The binder, a nanobody, covered a largely helical surface of a PE family protein from Micromonospora. Several leucines gave this surface a hydrophobic character, with polar and charged side chains among them.

Target sequence: MTEQSVLANLGQFEWDSTESVSYEVAIEAVSQAVAAITPLIATARQQDNDAAVAELINLRKQCIAARNELRPTDHQAIADATQHYRNLAEQLGRRAA

Starting nanobody: QVQLQESGGGLVQAGGSLRLSCAASGSTDNILSEGWYRQAPGKEREFVAAINILAGTIYRDSVKGRFTISRDNAKNTVYLQMNSLKPEDTAVYYCAALDKAGGILTNYWGQGTQVTVSS

Here is the predicted structure of the unmutated complex.
């Protein structure tokens, strides 16, 4: 009886492995966008473009806030974040020429 | 090039509301972030609110819960709804946009619109 109750409680605390993988993918997508902004801040500083520095710092803060608000159980937010932040990271990092 | 035009400023009593608009024109497809800054006489320009291309928003702490930034993509217009206005909100409000086109970062600013909140 007690042993069965302990096992039942342990089952309640296990994460769904699919949720954990999907959450980690979304977190990585946001993190890639954050990382892409950092060299743009450095470029703006080298150009003495204080306004661009301020806007890029704000954009990075916005991405970090979104990452901090993601929850593993919010499947729609995870899907939305994965798509949108992969696109953003590509746009920010794209150096075609 | 991006051109920004603010409107909606004016005189309002404390506790009142105003809605600022910032219409963007020109080559707007590469804007990364749009926002509002303000500058009171004798003070440095300060951040108020911003909205990114993913519709994420961030606010200065002193305006949270009173101000709301939003965007109408069809009109290329960003709005700042300002409620529960206080005399300390009195300032010139500037719309700002950050653009990345062809690997070049450019920051655009509007000419500003005056907001005056009387006690």
């Amino acid at each position: 009886m007690t042993e069965q109750s302990v096992l039942a409680n342990l089952g309640q605390f296990e994460w769904d492995s699919t949720e954990s993988v999907s959450y980690e993918v979304a977190i990585e997508a946001v993190s890639q966008a954050v990382a892409a902004i950092t060299p743009l801040i450095a470029t703006a500083r080298q150009q003495d473009n204080d306004a661009a520095v301020a806007e890029l710092i704000n954009l990075r803060k916005q991405c970090i806030a979104a990452r901090n608000e993601l929850r593993p159980t919010d499947h729609q937010a995870i899907a939305d974040a994965t798509q949108h932040y992969r696109n953003l990271a590509e746009q920010l990092g794209r150096r075609a020429a | 090039q991006v051109q920004l035009q603010e409107s909606g400023g004016g005189l309002v009593q404390a506790g009142g509301s105003l809605r600022l608009s910032c219409a963007a024109s020109g080559s707007t497809d590469n804007i990364l972030s749009e926002g509002w800054y303000r500058q009171a006489p004798g003070k440095e320009r300060e951040f108020v609110a911003a909205i990114n291309i993913l519709a994420g928003t961030i606010y200065r702490d002193s305006v949270k819960g009173r101000f709301t930034i939003s965007r109408d993509n069809a009109k290329n217009t960003v709005y700042l709804q300002m409620n529960s206005l206080k005399p300390e909100d009195t300032a010139v409000y500037y719309c700002a946009a950050l653009d990345k086109a062809g690997g070049i970062l450019t920051n655009y600013w509007g000419q500003g619109t005056q907001v005056t909140v009387s006690s």

Structures and outcomes alike were computed rather than measured, with each effect judged from a predicted interface. Residues are numbered sequentially along each chain, not by an antibody scheme. Every swap was made in the binder, on the best design so far, called the reference.

## Design 1: Lys100→Leu

In CDR3, Lys100 lay against target Leu40 and Leu92 and hydrogen-bonded to the backbone of target Arg94. Swapping it for leucine raised predicted affinity, and this design became the reference. Leu100 touched target Leu40, Arg95 and Ala96, while binder Asp29 and Asn30 gained backbone hydrogen bonds to that arginine. A nonpolar side chain probably suited the surroundings of target Leu40 better than a charged one.

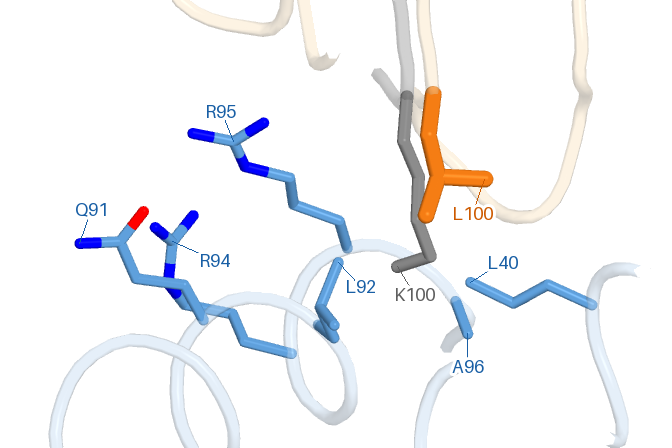
Lys100→Leu, with the old side chain gray, the new one orange, and target residues including Leu40, Arg95 and Ala96 blue. Each close-up shows one of several predicted models, with close polar atoms joined by dashes; some don't hold up in repeat predictions, and the text doesn't count them.

## Design 2: Ala101→Gln

Ala101 in CDR3 only grazed target Arg95. Glutamine here had an essentially neutral influence on predicted binding and was not kept. It made the same glancing contact, suggesting that this side chain contributed little.

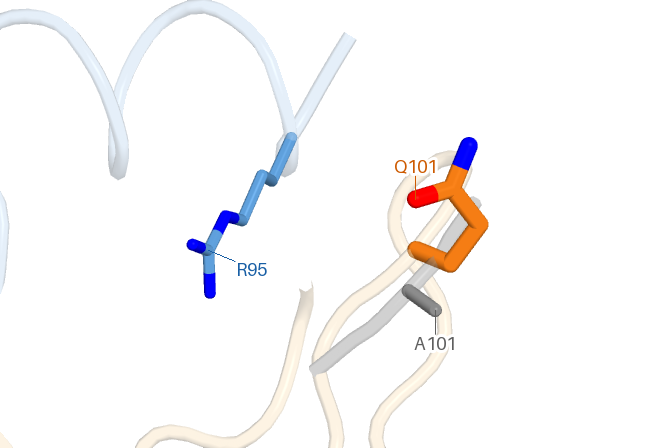
Ala101→Gln beside target Arg95.

## Design 3: Ser33→Lys

Ser33 in CDR1 sat against target Glu55 and hydrogen-bonded to it. The lysine variant's modelled engagement with the target faded sharply, and the reference stood. No reliable pose emerged. Although lysine's charge complements glutamate, its long chain may not have fitted where serine did.

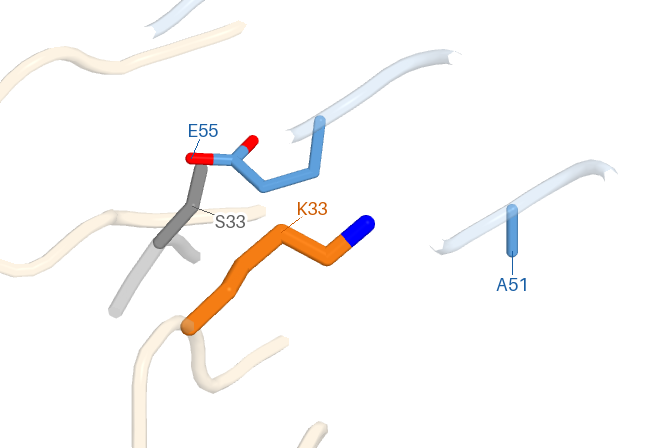
Ser33→Lys with target Ala51 and Glu55.

## Design 4: Asn52→Glu and Ile58→Thr

In CDR2, Asn52 touched target Leu59, and Ile58 touched target Asn58. Swapped into the reference together, glutamate and threonine impaired predicted binding, so the pair was dropped. Glu52 still met target Leu59, and Thr58 hydrogen-bonded to target Gln62. A charge beside leucine may have been costly, but this design alone could not separate the swaps.

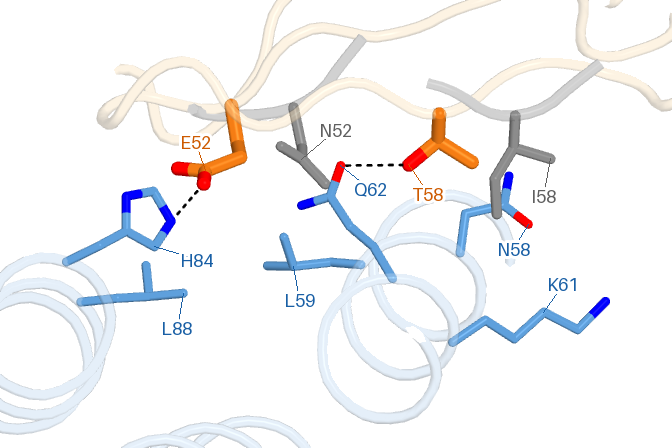
Asn52→Glu and Ile58→Thr with target Asn58, Leu59 and Gln62.

## Design 5: Leu54→Phe

Leu54 in CDR2 nestled against target Tyr85 and Leu88. Phenylalanine in its place lowered predicted affinity greatly and was rejected. The ring kept both neighbors and added target His84, so the contacts did not explain the loss. A flat ring may have fitted less comfortably than branched leucine.

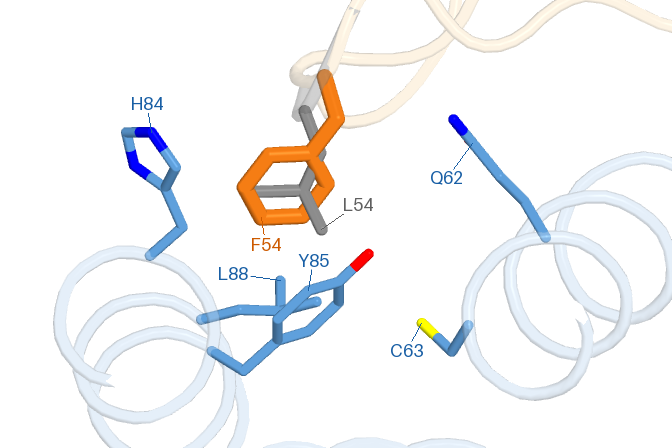
Leu54→Phe with target His84, Tyr85 and Leu88.

## Design 6: Leu54→Arg

Arginine next replaced the same leucine beside target Tyr85 and Leu88. This swap strongly disfavored predicted binding, and leucine stayed. The pose shifted: Arg54 met target His84 and Tyr85 but not Leu88, and binder Asp29 and Asn30 lost their hydrogen bonds to target Arg95. A long, charged side chain seemed ill suited to this hydrophobic spot.

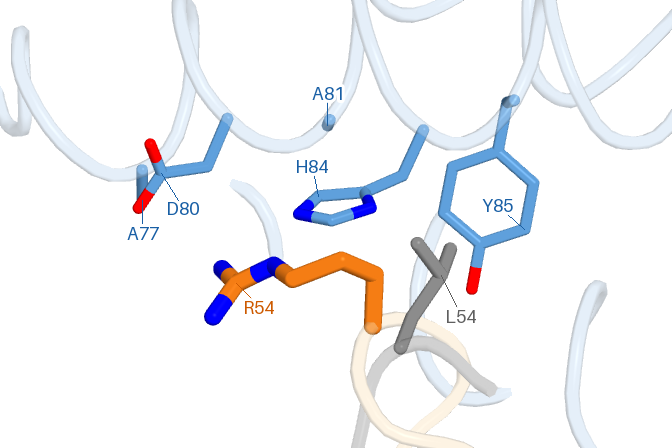
Leu54→Arg near target His84 and Tyr85, with the old binder laid onto the new pose.

## Design 7: Leu100→Phe

Binder Leu100 contacted target Leu40, Arg95 and Ala96. The phenylalanine variant's predicted engagement remained about steady, leaving the reference in place. Phe100 touched target Leu40 and Leu92, while the hydrogen bonds from binder Asp29 and Asn30 to target Arg95 disappeared. The new hydrophobic contact may have offset that loss.

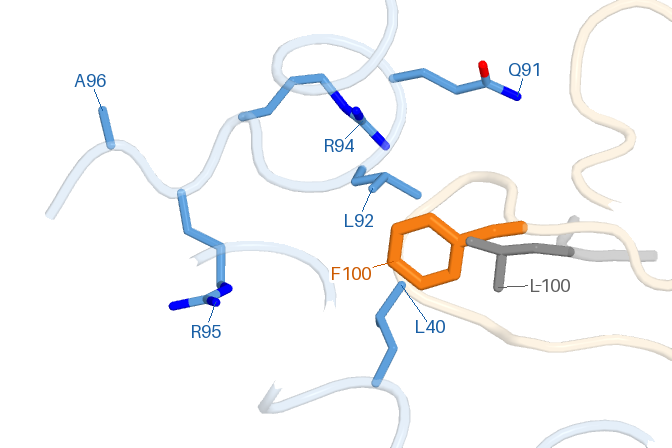
Leu100→Phe with target Leu40, Leu92, Arg95 and Ala96.

## Design 8: Leu54→Trp

This design returned to Leu54, the binder's contact with target Tyr85 and Leu88. Swapped into the reference, tryptophan impaired computed binding and was set aside. It reached target His84, Leu88 and Gln91 but left Tyr85, and binder Asn30 lost some contact with target Arg95. Since tryptophan cost less than the smaller phenylalanine, shape probably mattered more than size alone.

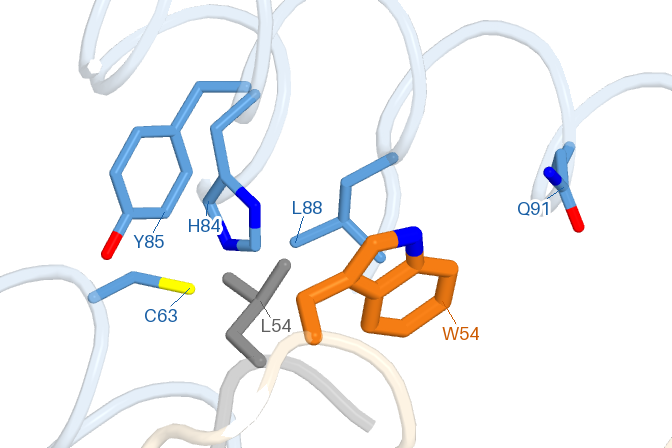
Leu54→Trp with target His84, Tyr85, Leu88 and Gln91.

## Design 9: Leu32→Asp and Thr57→Ser

Leu32 in CDR1 rested on target Leu92, whereas Thr57 in CDR2 had no consistent partner. Together the swaps lowered predicted affinity steeply, and neither was kept. The binder could not be placed with confidence. Putting a carboxylate against a hydrophobic patch was the likelier cause, though neither swap was tested alone.

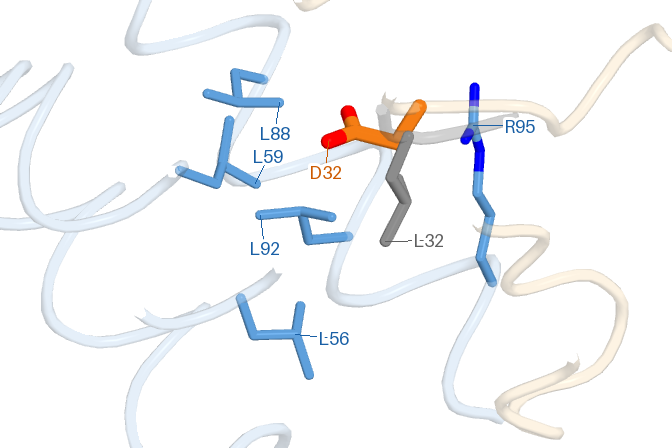
Leu32→Asp near target Leu59, Leu92 and Arg95, with the variant laid onto the earlier design's pose.

## Design 10: Ser33→Asp

Aspartate replaced Ser33, the binder's hydrogen-bond partner for target Glu55. This swap disfavored modelled binding, so serine remained. Asp33 still touched the glutamate, but the hydrogen bond gave way to two neighboring negative charges, which probably repelled. With lysine also disfavored, the position appeared to prefer a small, neutral side chain.

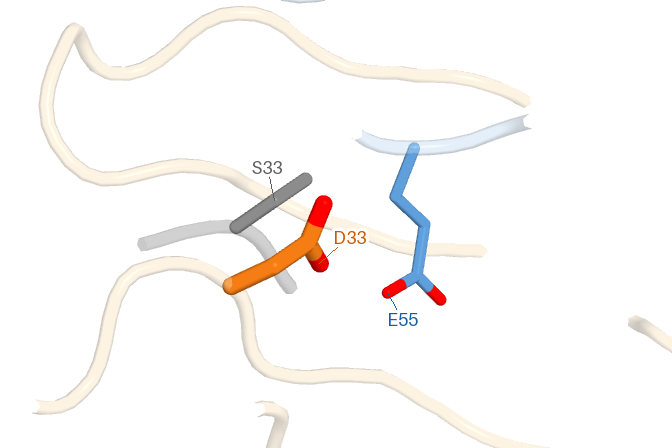
Ser33→Asp beside target Glu55.

## Design 11: Leu105→Glu

Leu105 in CDR3 leaned on target Ala44 and Leu56. The glutamate variant's predicted engagement faded, and the reference held. Glu105 touched target Gln47 instead, and binder Asp29, Asn30 and Gly102 lost backbone hydrogen bonds to target Arg95. Giving up a hydrophobic contact may have unsettled both loops.

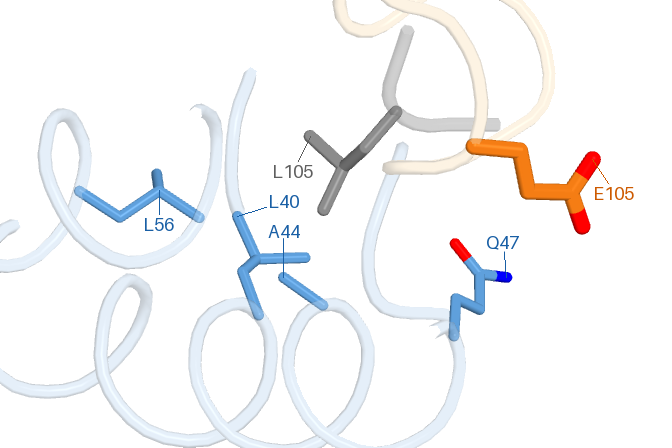
Leu105→Glu with target Ala44, Gln47 and Leu56.

## Design 12: Ile58→Thr

Binder Ile58, which lay against target Asn58, was now changed alone. Swapped into the reference, threonine boosted predicted binding and was carried forward with Leu100. Thr58 only brushed target Asn58, and binder framework residue Tyr37 lost its hydrogen bond to target Glu55, so the contacts did not explain the gain. The result did point to Glu52 as the likely liability in design 4.

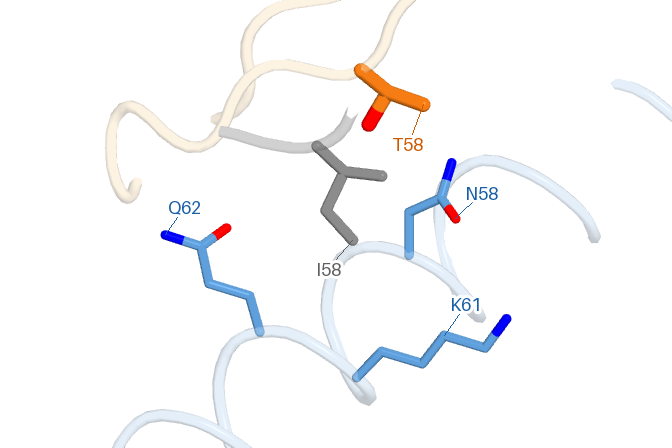
Ile58→Thr with target Asn58, Lys61 and Gln62.

## Design 13: Leu98→Tyr and Asn107→Leu

In CDR3, Leu98 touched target Ala52, and Asn107 hydrogen-bonded to target Asn49. The two swaps lowered expected affinity greatly and were discarded. Tyr98 hydrogen-bonded to target Asn49 and the Ala52 backbone, also touching target Ala51 and Glu55, while Leu107 found no lasting partner. Binder Ser33 and Leu105 lost their packing against target Glu55 and Leu56, respectively. Tyrosine's bulk, the loss of asparagine, or both may have been responsible.

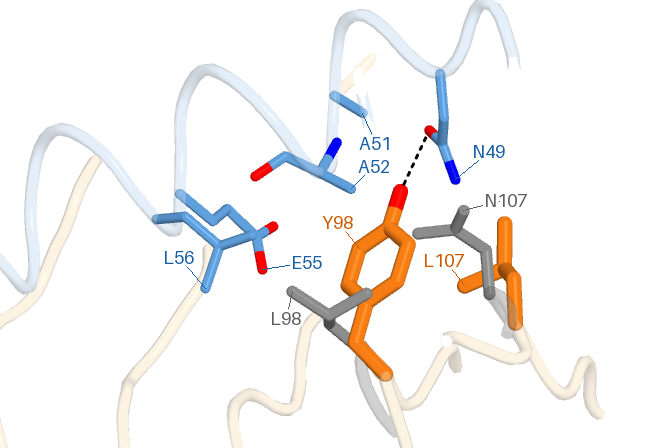
Leu98→Tyr and Asn107→Leu with target Asn49, Ala52 and Glu55.

## Design 14: Ile53→Leu and Leu105→Phe

Ile53 in CDR2 contacted target Leu88, and Leu105 in CDR3 contacted target Thr43, Ala44 and Leu56. This pair of swaps favored predicted binding, and both entered the reference. Leu53 only skimmed target Leu88, Gln91 and Arg95. Phe105 kept leucine's partners and added target Leu40 and Ala52, while its backbone and that of binder Gly103 hydrogen-bonded to target Gln47. Fuller coverage of this mostly nonpolar patch plausibly helped, although neither swap was isolated.

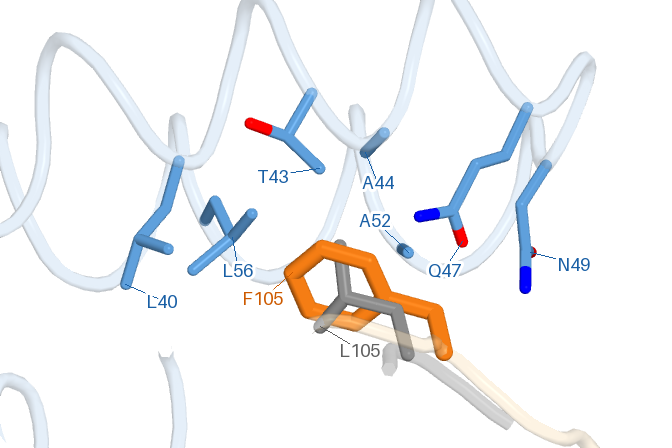
Leu105→Phe with target Leu40, Thr43, Ala44, Gln47, Ala52 and Leu56.

## Design 15: Leu53→Gly and Gly103→Phe

Binder Leu53 lightly touched target Leu88, Gln91 and Arg95, and binder Gly103 made backbone hydrogen bonds to target Gln47 and Arg95. The double variant's computed engagement faded sharply, so the reference stayed. Gly53 made no stable contact. Phe103 kept the bond to target Gln47 and reached Ala96 and Ala97, but both it and binder Asn30 lost backbone bonds to target Arg95. Adding flexibility to one loop while restricting another could have contributed.

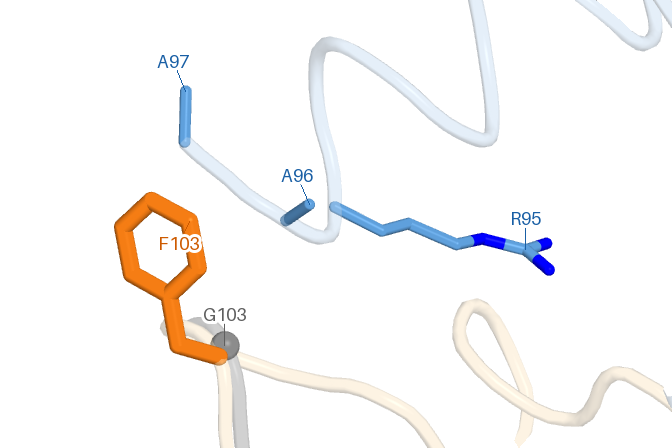
Gly103→Phe with target Arg95, Ala96 and Ala97.

## Design 16: Ile31→Tyr

Ile31 in CDR1 hydrogen-bonded to target Arg95 through its own backbone. Swapped into the reference, tyrosine did not appreciably alter predicted binding and was not retained. The bond persisted, presumably because it did not depend on the side chain.

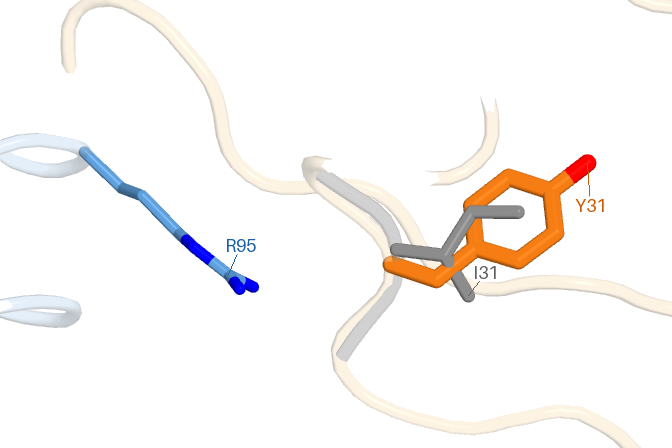
Ile31→Tyr beside target Arg95.

## Design 17: Leu98→Ile

Binder Leu98 rested against target Ala52 and Glu55. Isoleucine left predicted affinity about unchanged, and leucine was kept. Ile98 held both contacts and added target Ala51, suggesting that either isomer could fill this space.

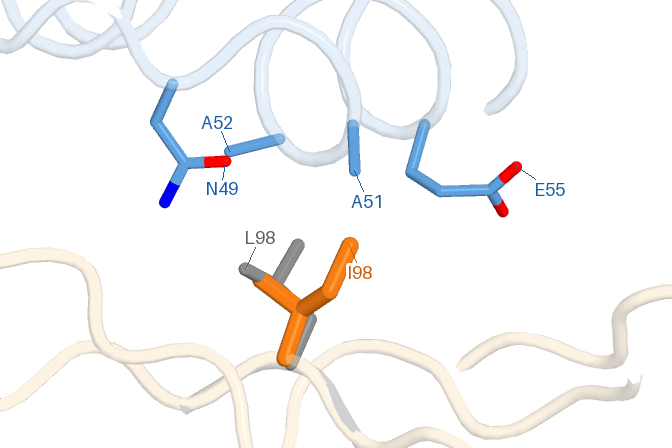
Leu98→Ile with target Ala51, Ala52 and Glu55.

## What the predictions favor

Design 14 was the best overall, carrying Ile53→Leu, Ile58→Thr, Lys100→Leu and Leu105→Phe. Its interface was modelled with confidence, and its predicted binding was far better than that of the starting nanobody.

Final sequence: QVQLQESGGGLVQAGGSLRLSCAASGSTDNILSEGWYRQAPGKEREFVAAINLLAGTTYRDSVKGRFTISRDNAKNTVYLQMNSLKPEDTAVYYCAALDLAGGIFTNYWGQGTQVTVSS

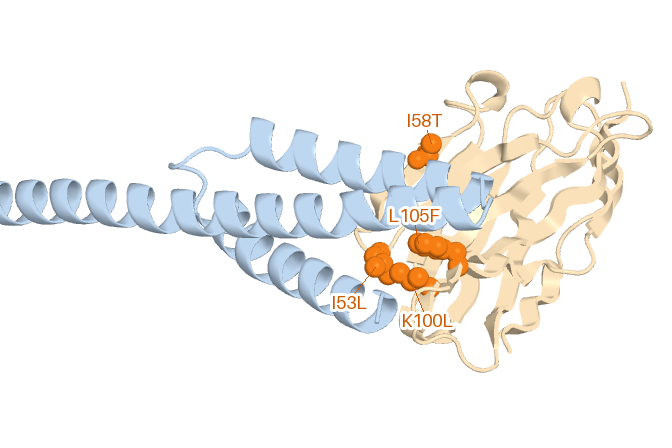
The final complex, with the target pale blue, the binder pale orange, and side chains that differ from the start as orange spheres.

The predictions favor hydrophobic binder side chains on the target's nonpolar patches: leucine at 54 against target Tyr85 and Leu88, leucine or phenylalanine at 100 against target Leu40, and phenylalanine at 105, tested only alongside Leu53, over target Ala44 and Leu56. Binder position 98 accepts leucine or isoleucine, 58 prefers threonine to isoleucine, and Leu32 is probably best left nonpolar.

The favored design also keeps a network of hydrogen bonds. Binder Ser33, Asn52 and Asn107 pair with target Glu55, Gln62 and Asn49, respectively, while the backbones of binder residues 29 to 31, Gly102 and Gly103 hold target Arg95. Binder positions 31 and 101 appear tolerant. The predictions argue against either charge at 33, aromatic rings or arginine at 54, and glutamate at 105 and probably at 52, as well as the pairs Tyr98 with Leu107 and Gly53 with Phe103.